A nanobody against an opine dehydrogenase domain-containing protein

The starting design is a nanobody (VHH) that sits across helices and loops of an opine dehydrogenase domain-containing protein from Eubacteriales.

Target sequence: MEHVLCACTMFGEQAGSDTLEHYFVSTGFIDLLPLALEIAGELGLGNEEMIEAICKVADKCSIYPPIINRGAWFTKVYKEKLLEARADILVYKKCRR

Starting design: QWQLVESGGGLVQAGGSLRLSCTASGFTYDIRLMGWYRQTAGNEREWVALIFDSGNAIYADSVKGRFTISRDNAKNTVYLQMNSLKPEDTAVYYCTAYTFDSSGNTIQYWGQGTPVTVSS

Backbone model:
Amino acid sequence: MEHVLCACTMFGEQAGSDTLEHYFVSTGFIDLLPLALEIAGELGLGNEEMIEAICKVADKCSIYPPIINRGAWFTKVYKEKLLEARADILVYKKCRR
Amino acid sequence: QWQLVESGGGLVQAGGSLRLSCTASGFTYDIRLMGWYRQTAGNEREWVALIFDSGNAIYADSVKGRFTISRDNAKNTVYLQMNSLKPEDTAVYYCTAYTFDSSGNTIQYWGQGTPVTVSS
């Protein structure tokens, strides 16, 4: 079984603002992109991790949406998903070599 | 050598307008996002507006409807038109730019800041 990552077109090909813009618009989190950039910057993570993470956040939101404070919920969840994305991307790139 | 050169700051009365400019030059990687943050004394920098190289823009809630960001890609220049200014808008305004290096890492660059004072 092979399952491509949410942003499989990003690996080894391109990492641009229009792709980041697309995923944040399509997931409904474009208004939180500045917060996402801040969190990723603090962790030293880049465009690939950010895109994969927002897809994971959207999945989590569909099951466990924020109740009271969307910003606080996003800060916690996005940080978690960035670290998961980093791990998944590293495994994916190692397998593709 | 990369540069972000800001201009247009100053003193203005409440209800007035200012236009900030920031010109980028000397960058190795394409600038994907540009925009503005601001900082008041004793606080962290806060996002004001960002514009993508596509021309699409996003704004902080506190400035929506009053501020407009635009971009001249030919000049690598971003503008912030600030209308209906309030004393709460008093801050040092920082131009910022985002690139992605060849490995996809996000790199954020900052201007030196331009002070804006809105007197009541």

Numbering is sequential along each chain, with no antibody scheme. In the binder's CDR2, F52 lies against target S17, E21, I30 and L33, and I58 against I30, L33 and P34. Binder D53 hydrogen-bonds to S17, as do S54 and N56 to E21. Framework W47 and L50 meet target P34, while CDR1's R32 touches S17. In CDR3, Y98 rests on target L37 and F100 on N47, whose backbone hydrogen-bonds with that of binder G104.

All structures and binding effects here are computed, not measured, and may be mistaken. Each swap is made in the working design, the best binder so far.

Mutant 1. With L50V, predicted engagement of the target wanes. Framework L50 touches target P34, and the mutant has no reliable pose. Valine is shorter and may fail to reach the proline ring.

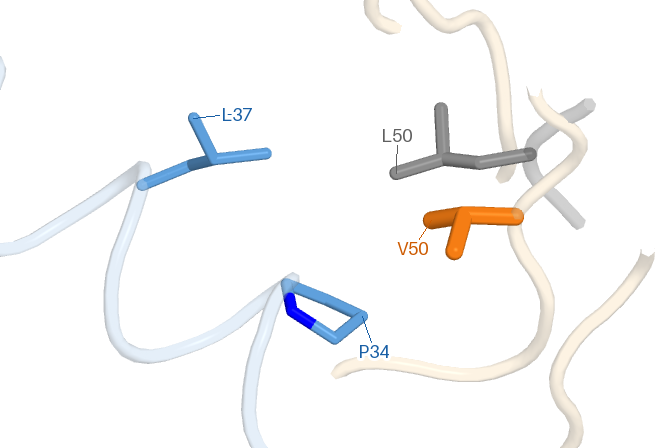
L50V near target P34 and L37, with the old side chain gray, the new one orange and target residues blue. Only one of the repeated predictions is pictured each time, with dashes for its possible hydrogen bonds; a bond that most other predictions lack is treated as absent in the text.

Mutant 2. Next to the working design, Y98D is predicted to bind far worse. The CDR3 tyrosine covers target L37, and no dependable placement emerges without it. A small, charged aspartate is probably a poor partner for that hydrophobic side chain.

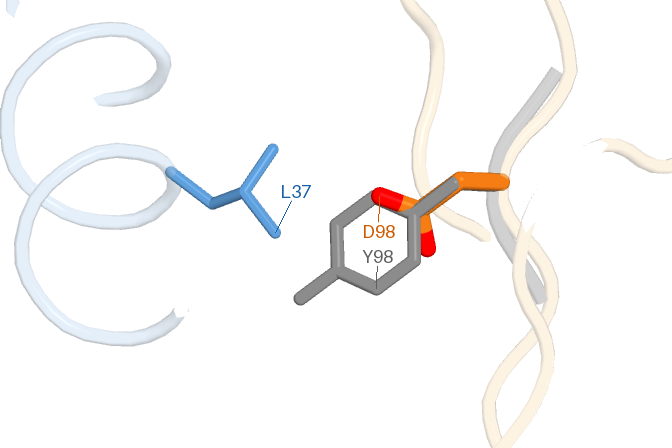
Y98D laid onto the earlier pose, with target L37.

Mutant 3. Bottom line on G104D: poorer predicted binding. G104 bonds to target N47 through its backbone, which aspartate could do in principle. The new pose is uncertain, but a side chain here may crowd the contact or disfavor the loop shape that glycine allows.

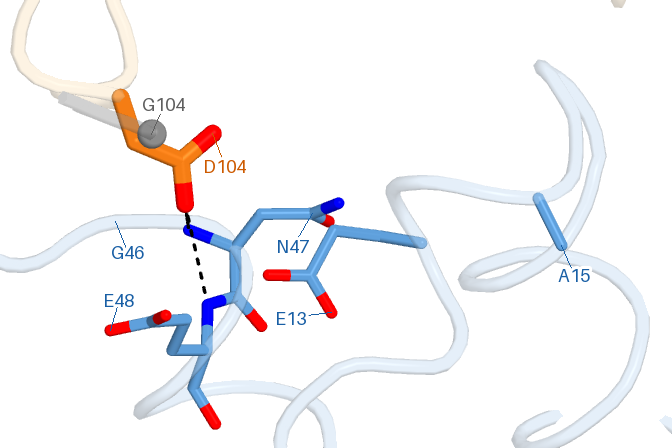
G104D with target E13, A15, G46, N47 and E48.

Mutant 4. T106V appears beneficial to modelled binding. This CDR3 threonine only grazes target L45, G46, N47 and M50. Valine settles against L37 and G46 and forms a backbone hydrogen bond with L45, while binder F100 gains contact with G46. Trading a hydroxyl for a methyl plausibly lets the loop lie closer to this nonpolar patch. T106V enters the working design.

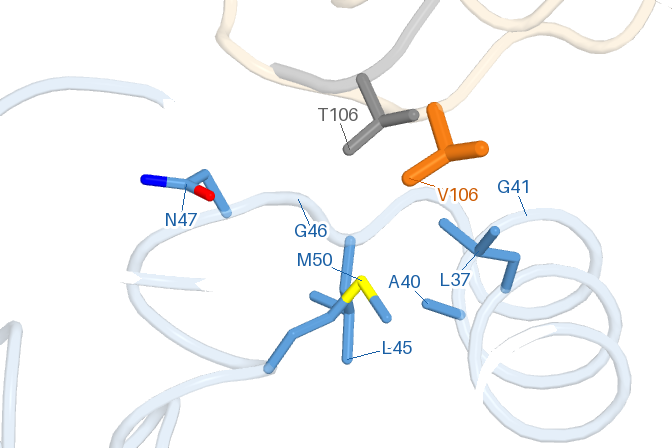
T106V with target L37, A40, G41, L45, G46, N47 and M50.

Mutant 5. With F52N and N56K together, computed engagement drops sharply. In the working design, F52 lies against target E21, I30 and L33, and N56 hydrogen-bonds to E21. The mutant cannot be placed with confidence. Lysine might suit the glutamate, but losing either the ring or the amide could outweigh that.

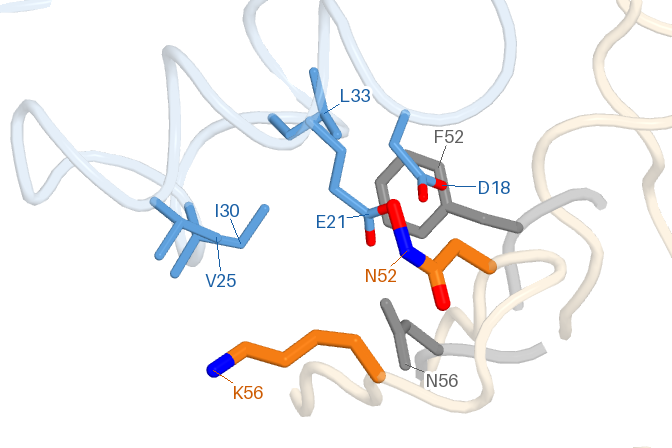
F52N and N56K with target D18, E21, V25, I30 and L33.

Mutant 6. Compared with the working design, F52I is expected to bind far worse. Its pose is unresolved. Isoleucine remains hydrophobic, which suggests that the target surface at E21, I30 and L33 needs the particular size and flat shape of phenylalanine.

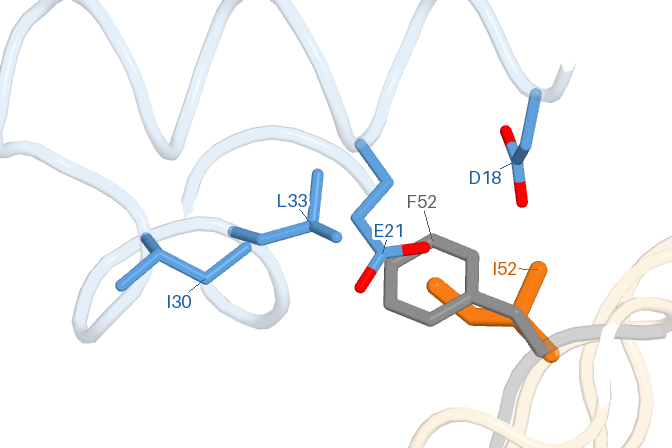
F52I with target D18, E21, I30 and L33.

Mutant 7. The verdict on D53R with F100L: much poorer predicted binding. D53 hydrogen-bonds to target S17, and F100 leans on G46 and N47, but the mutant's contacts are uncertain. A charge reversal in CDR2 and a lost ring in CDR3 arrive together, so this pair alone cannot assign the cost.

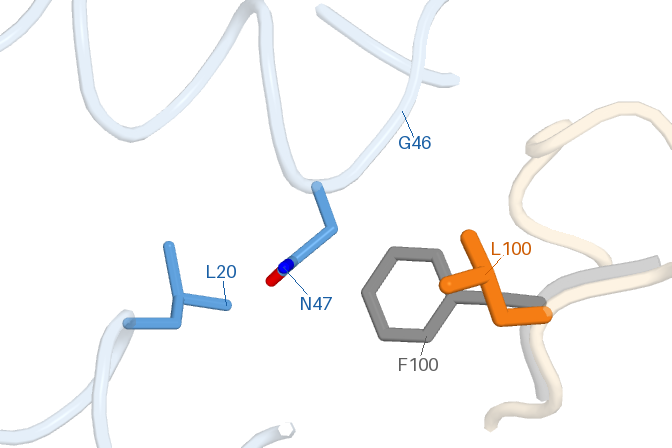
F100L laid onto the earlier pose, with target L20, G46 and N47.

Mutant 8. F100P appears highly detrimental to modelled binding. No trustworthy pose results. Proline removes the aromatic face lying over target G46 and N47 and also constrains the CDR3 backbone, and either effect could matter.

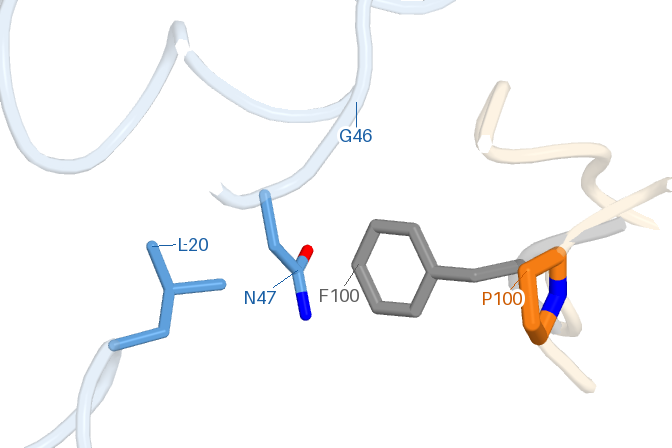
F100P with target L20, G46 and N47.

Mutant 9. Engagement by the I58V mutant is predicted to weaken. In the working design, I58 touches target I30 and L33, whereas valine, one carbon smaller, keeps only I30. Binder F100 also loses target G46, and binder N105 loses G44, so a small gap under CDR2 may shift how CDR3 sits.

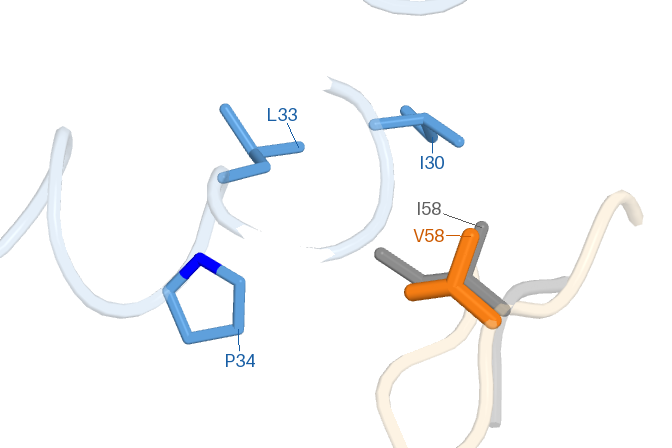
I58V with target I30, L33 and P34.

Mutant 10. Next to the working design, F52W binds far worse in the prediction. Its placement is unreliable. Tryptophan is still aromatic, but its larger ring system may not fit where phenylalanine meets target E21, I30 and L33.

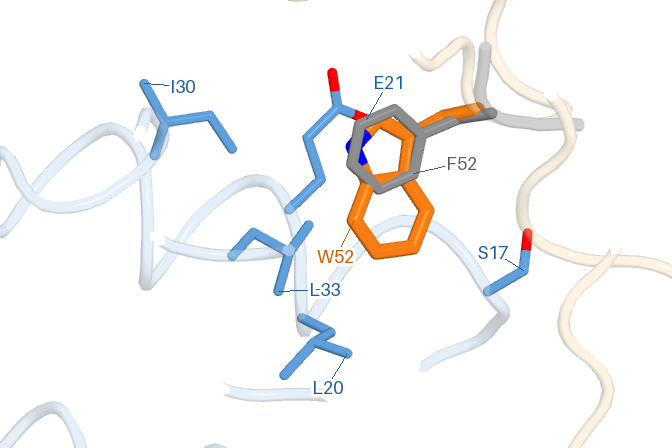
F52W with target S17, L20, E21, I30 and L33.

Mutant 11. Bottom line on R32K with F52R: much poorer computed binding. R32 touches target S17, F52 spans E21, I30 and L33, and the mutant finds no convincing pose. A charge beside I30 and L33 is the likelier problem, given the earlier swaps at 52, though neither change is isolated.

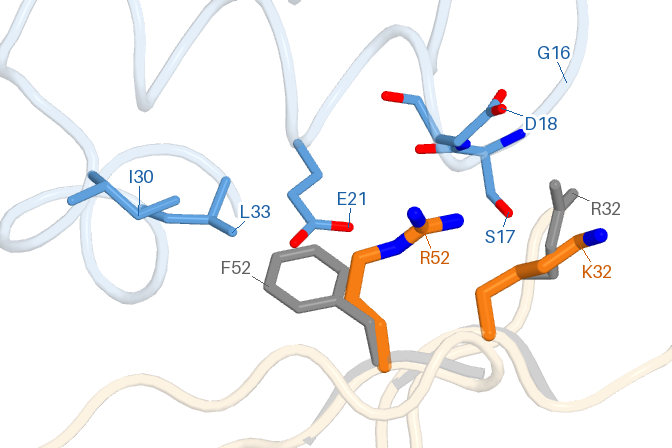
F52R and R32K laid onto the earlier pose, with target G16, S17, D18, E21, I30 and L33.

Mutant 12. S54E appears detrimental to predicted binding. The CDR2 serine hydrogen-bonds to target E21, and the new arrangement is unclear. Glutamate is longer, cannot normally donate that bond, and may be repelled by target E21 and D18.

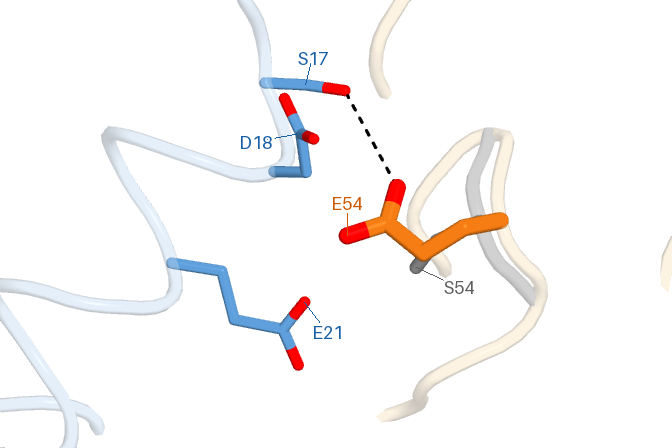
S54E with target S17, D18 and E21.

Mutant 13. With R32Y and F100Y, modelled engagement persists about unchanged. Y32 touches target S17 as arginine does. Y100 stays against N47 and adds a hydrogen bond to it, but loses G46. Keeping a ring at 100 seems acceptable, although the swaps could offset each other. Neither is carried forward.

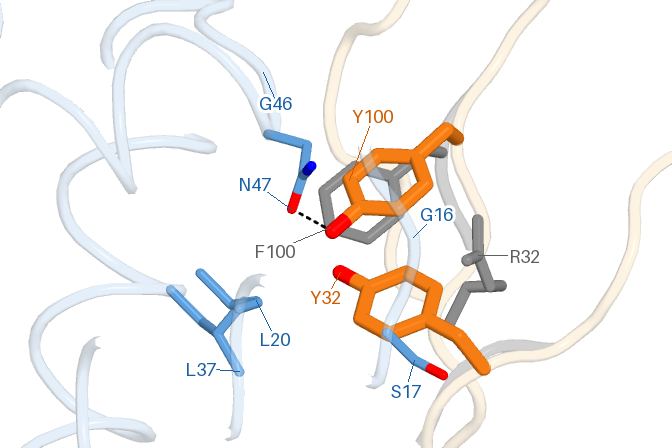
F100Y and R32Y with target G16, S17, L20, L37, G46 and N47.

Mutant 14. Against the working design, S54R with Y98M is predicted to bind far worse. The swaps replace the serine bonded to target E21 and the ring on L37, leaving no dependable pose. Arginine's charge should suit E21, so its bulk, the missing ring or both may be responsible.

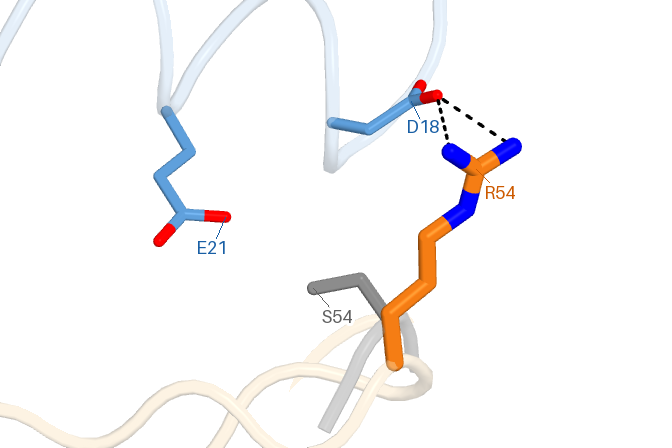
S54R with target D18 and E21.

Mutant 15. The verdict on N105R: greatly improved predicted binding. CDR3's N105 rests against target G44. Arginine keeps that contact and hydrogen-bonds to the G44 backbone, while binder V106 shifts from target L37 to A40. The longer donor probably reaches a carbonyl that asparagine misses, though these contacts may not explain the whole gain. N105R joins T106V in the working design.

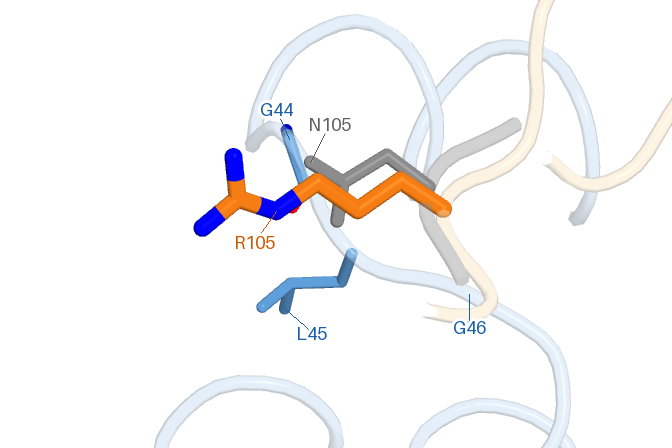
N105R with target G44, L45 and G46.

Mutant 16. F100L alone appears highly detrimental to computed binding. F100 now spans target L20, G46 and N47, and leucine retains only N47. Binder V106 also trades target A40 for G46. Leucine seemingly lacks the breadth of a ring, and it could account for much of the loss in mutant 7.

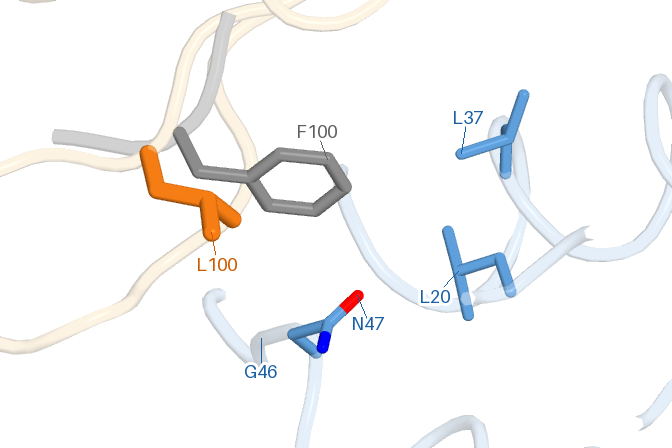
F100L with target L20, L37, G46 and N47.

Mutant 17. With R32K and V106L, predicted engagement intensifies. R32 has no steady contact in the working design, whereas K32 touches target S17. L106 keeps the backbone bond to L45 and exchanges A40 for L37, while binder I58 loses target I30. Leucine against leucine may give better hydrophobic contact, but neither swap can take sole credit. Both are kept.

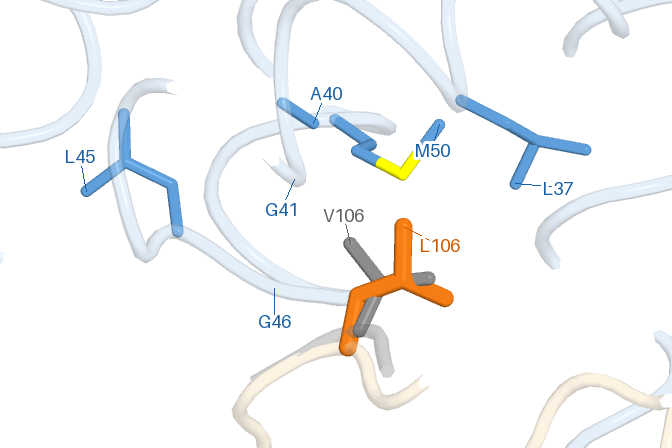
V106L with target L37, A40, G41, L45, G46 and M50.

The best design overall is mutant 17, carrying R32K, N105R and T106L relative to the start. It is predicted to bind far better than the starting design, and its modelled interface is confident.

Final design: QWQLVESGGGLVQAGGSLRLSCTASGFTYDIKLMGWYRQTAGNEREWVALIFDSGNAIYADSVKGRFTISRDNAKNTVYLQMNSLKPEDTAVYYCTAYTFDSSGRLIQYWGQGTPVTVSS

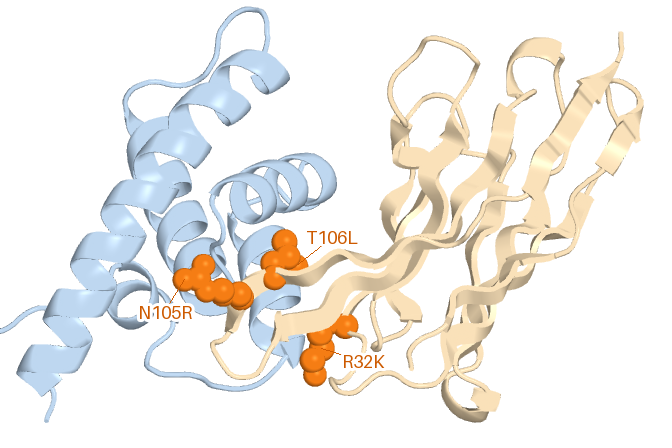
The final complex, with the target pale blue, the binder pale orange and side chains that differ from the start as orange spheres.

Against the target surface from E21 to P34, the predictions favor closely fitted hydrophobic side chains: phenylalanine at binder position 52, leucine at 50 and isoleucine at 58. Beside them, the small, neutral S54 and N56 supply hydrogen bonds to target E21. Binder position 32 seems tolerant, with arginine, lysine and tyrosine all able to touch S17. Binder D53 ends up near the like-charged target D18, a possible liability that no single swap tests.

In CDR3, the predictions favor tyrosine at 98 over target L37 and an aromatic ring at 100 against N47. Along the target's G44 to N47 stretch they favor hydrogen bonds to the backbone, made by glycine at 104, arginine at 105 and the main chain of an aliphatic residue at 106. They argue against shortening 50 or 58, resizing F52, removing the ring at 98 or 100, and placing acidic side chains at 54, 98 or 104.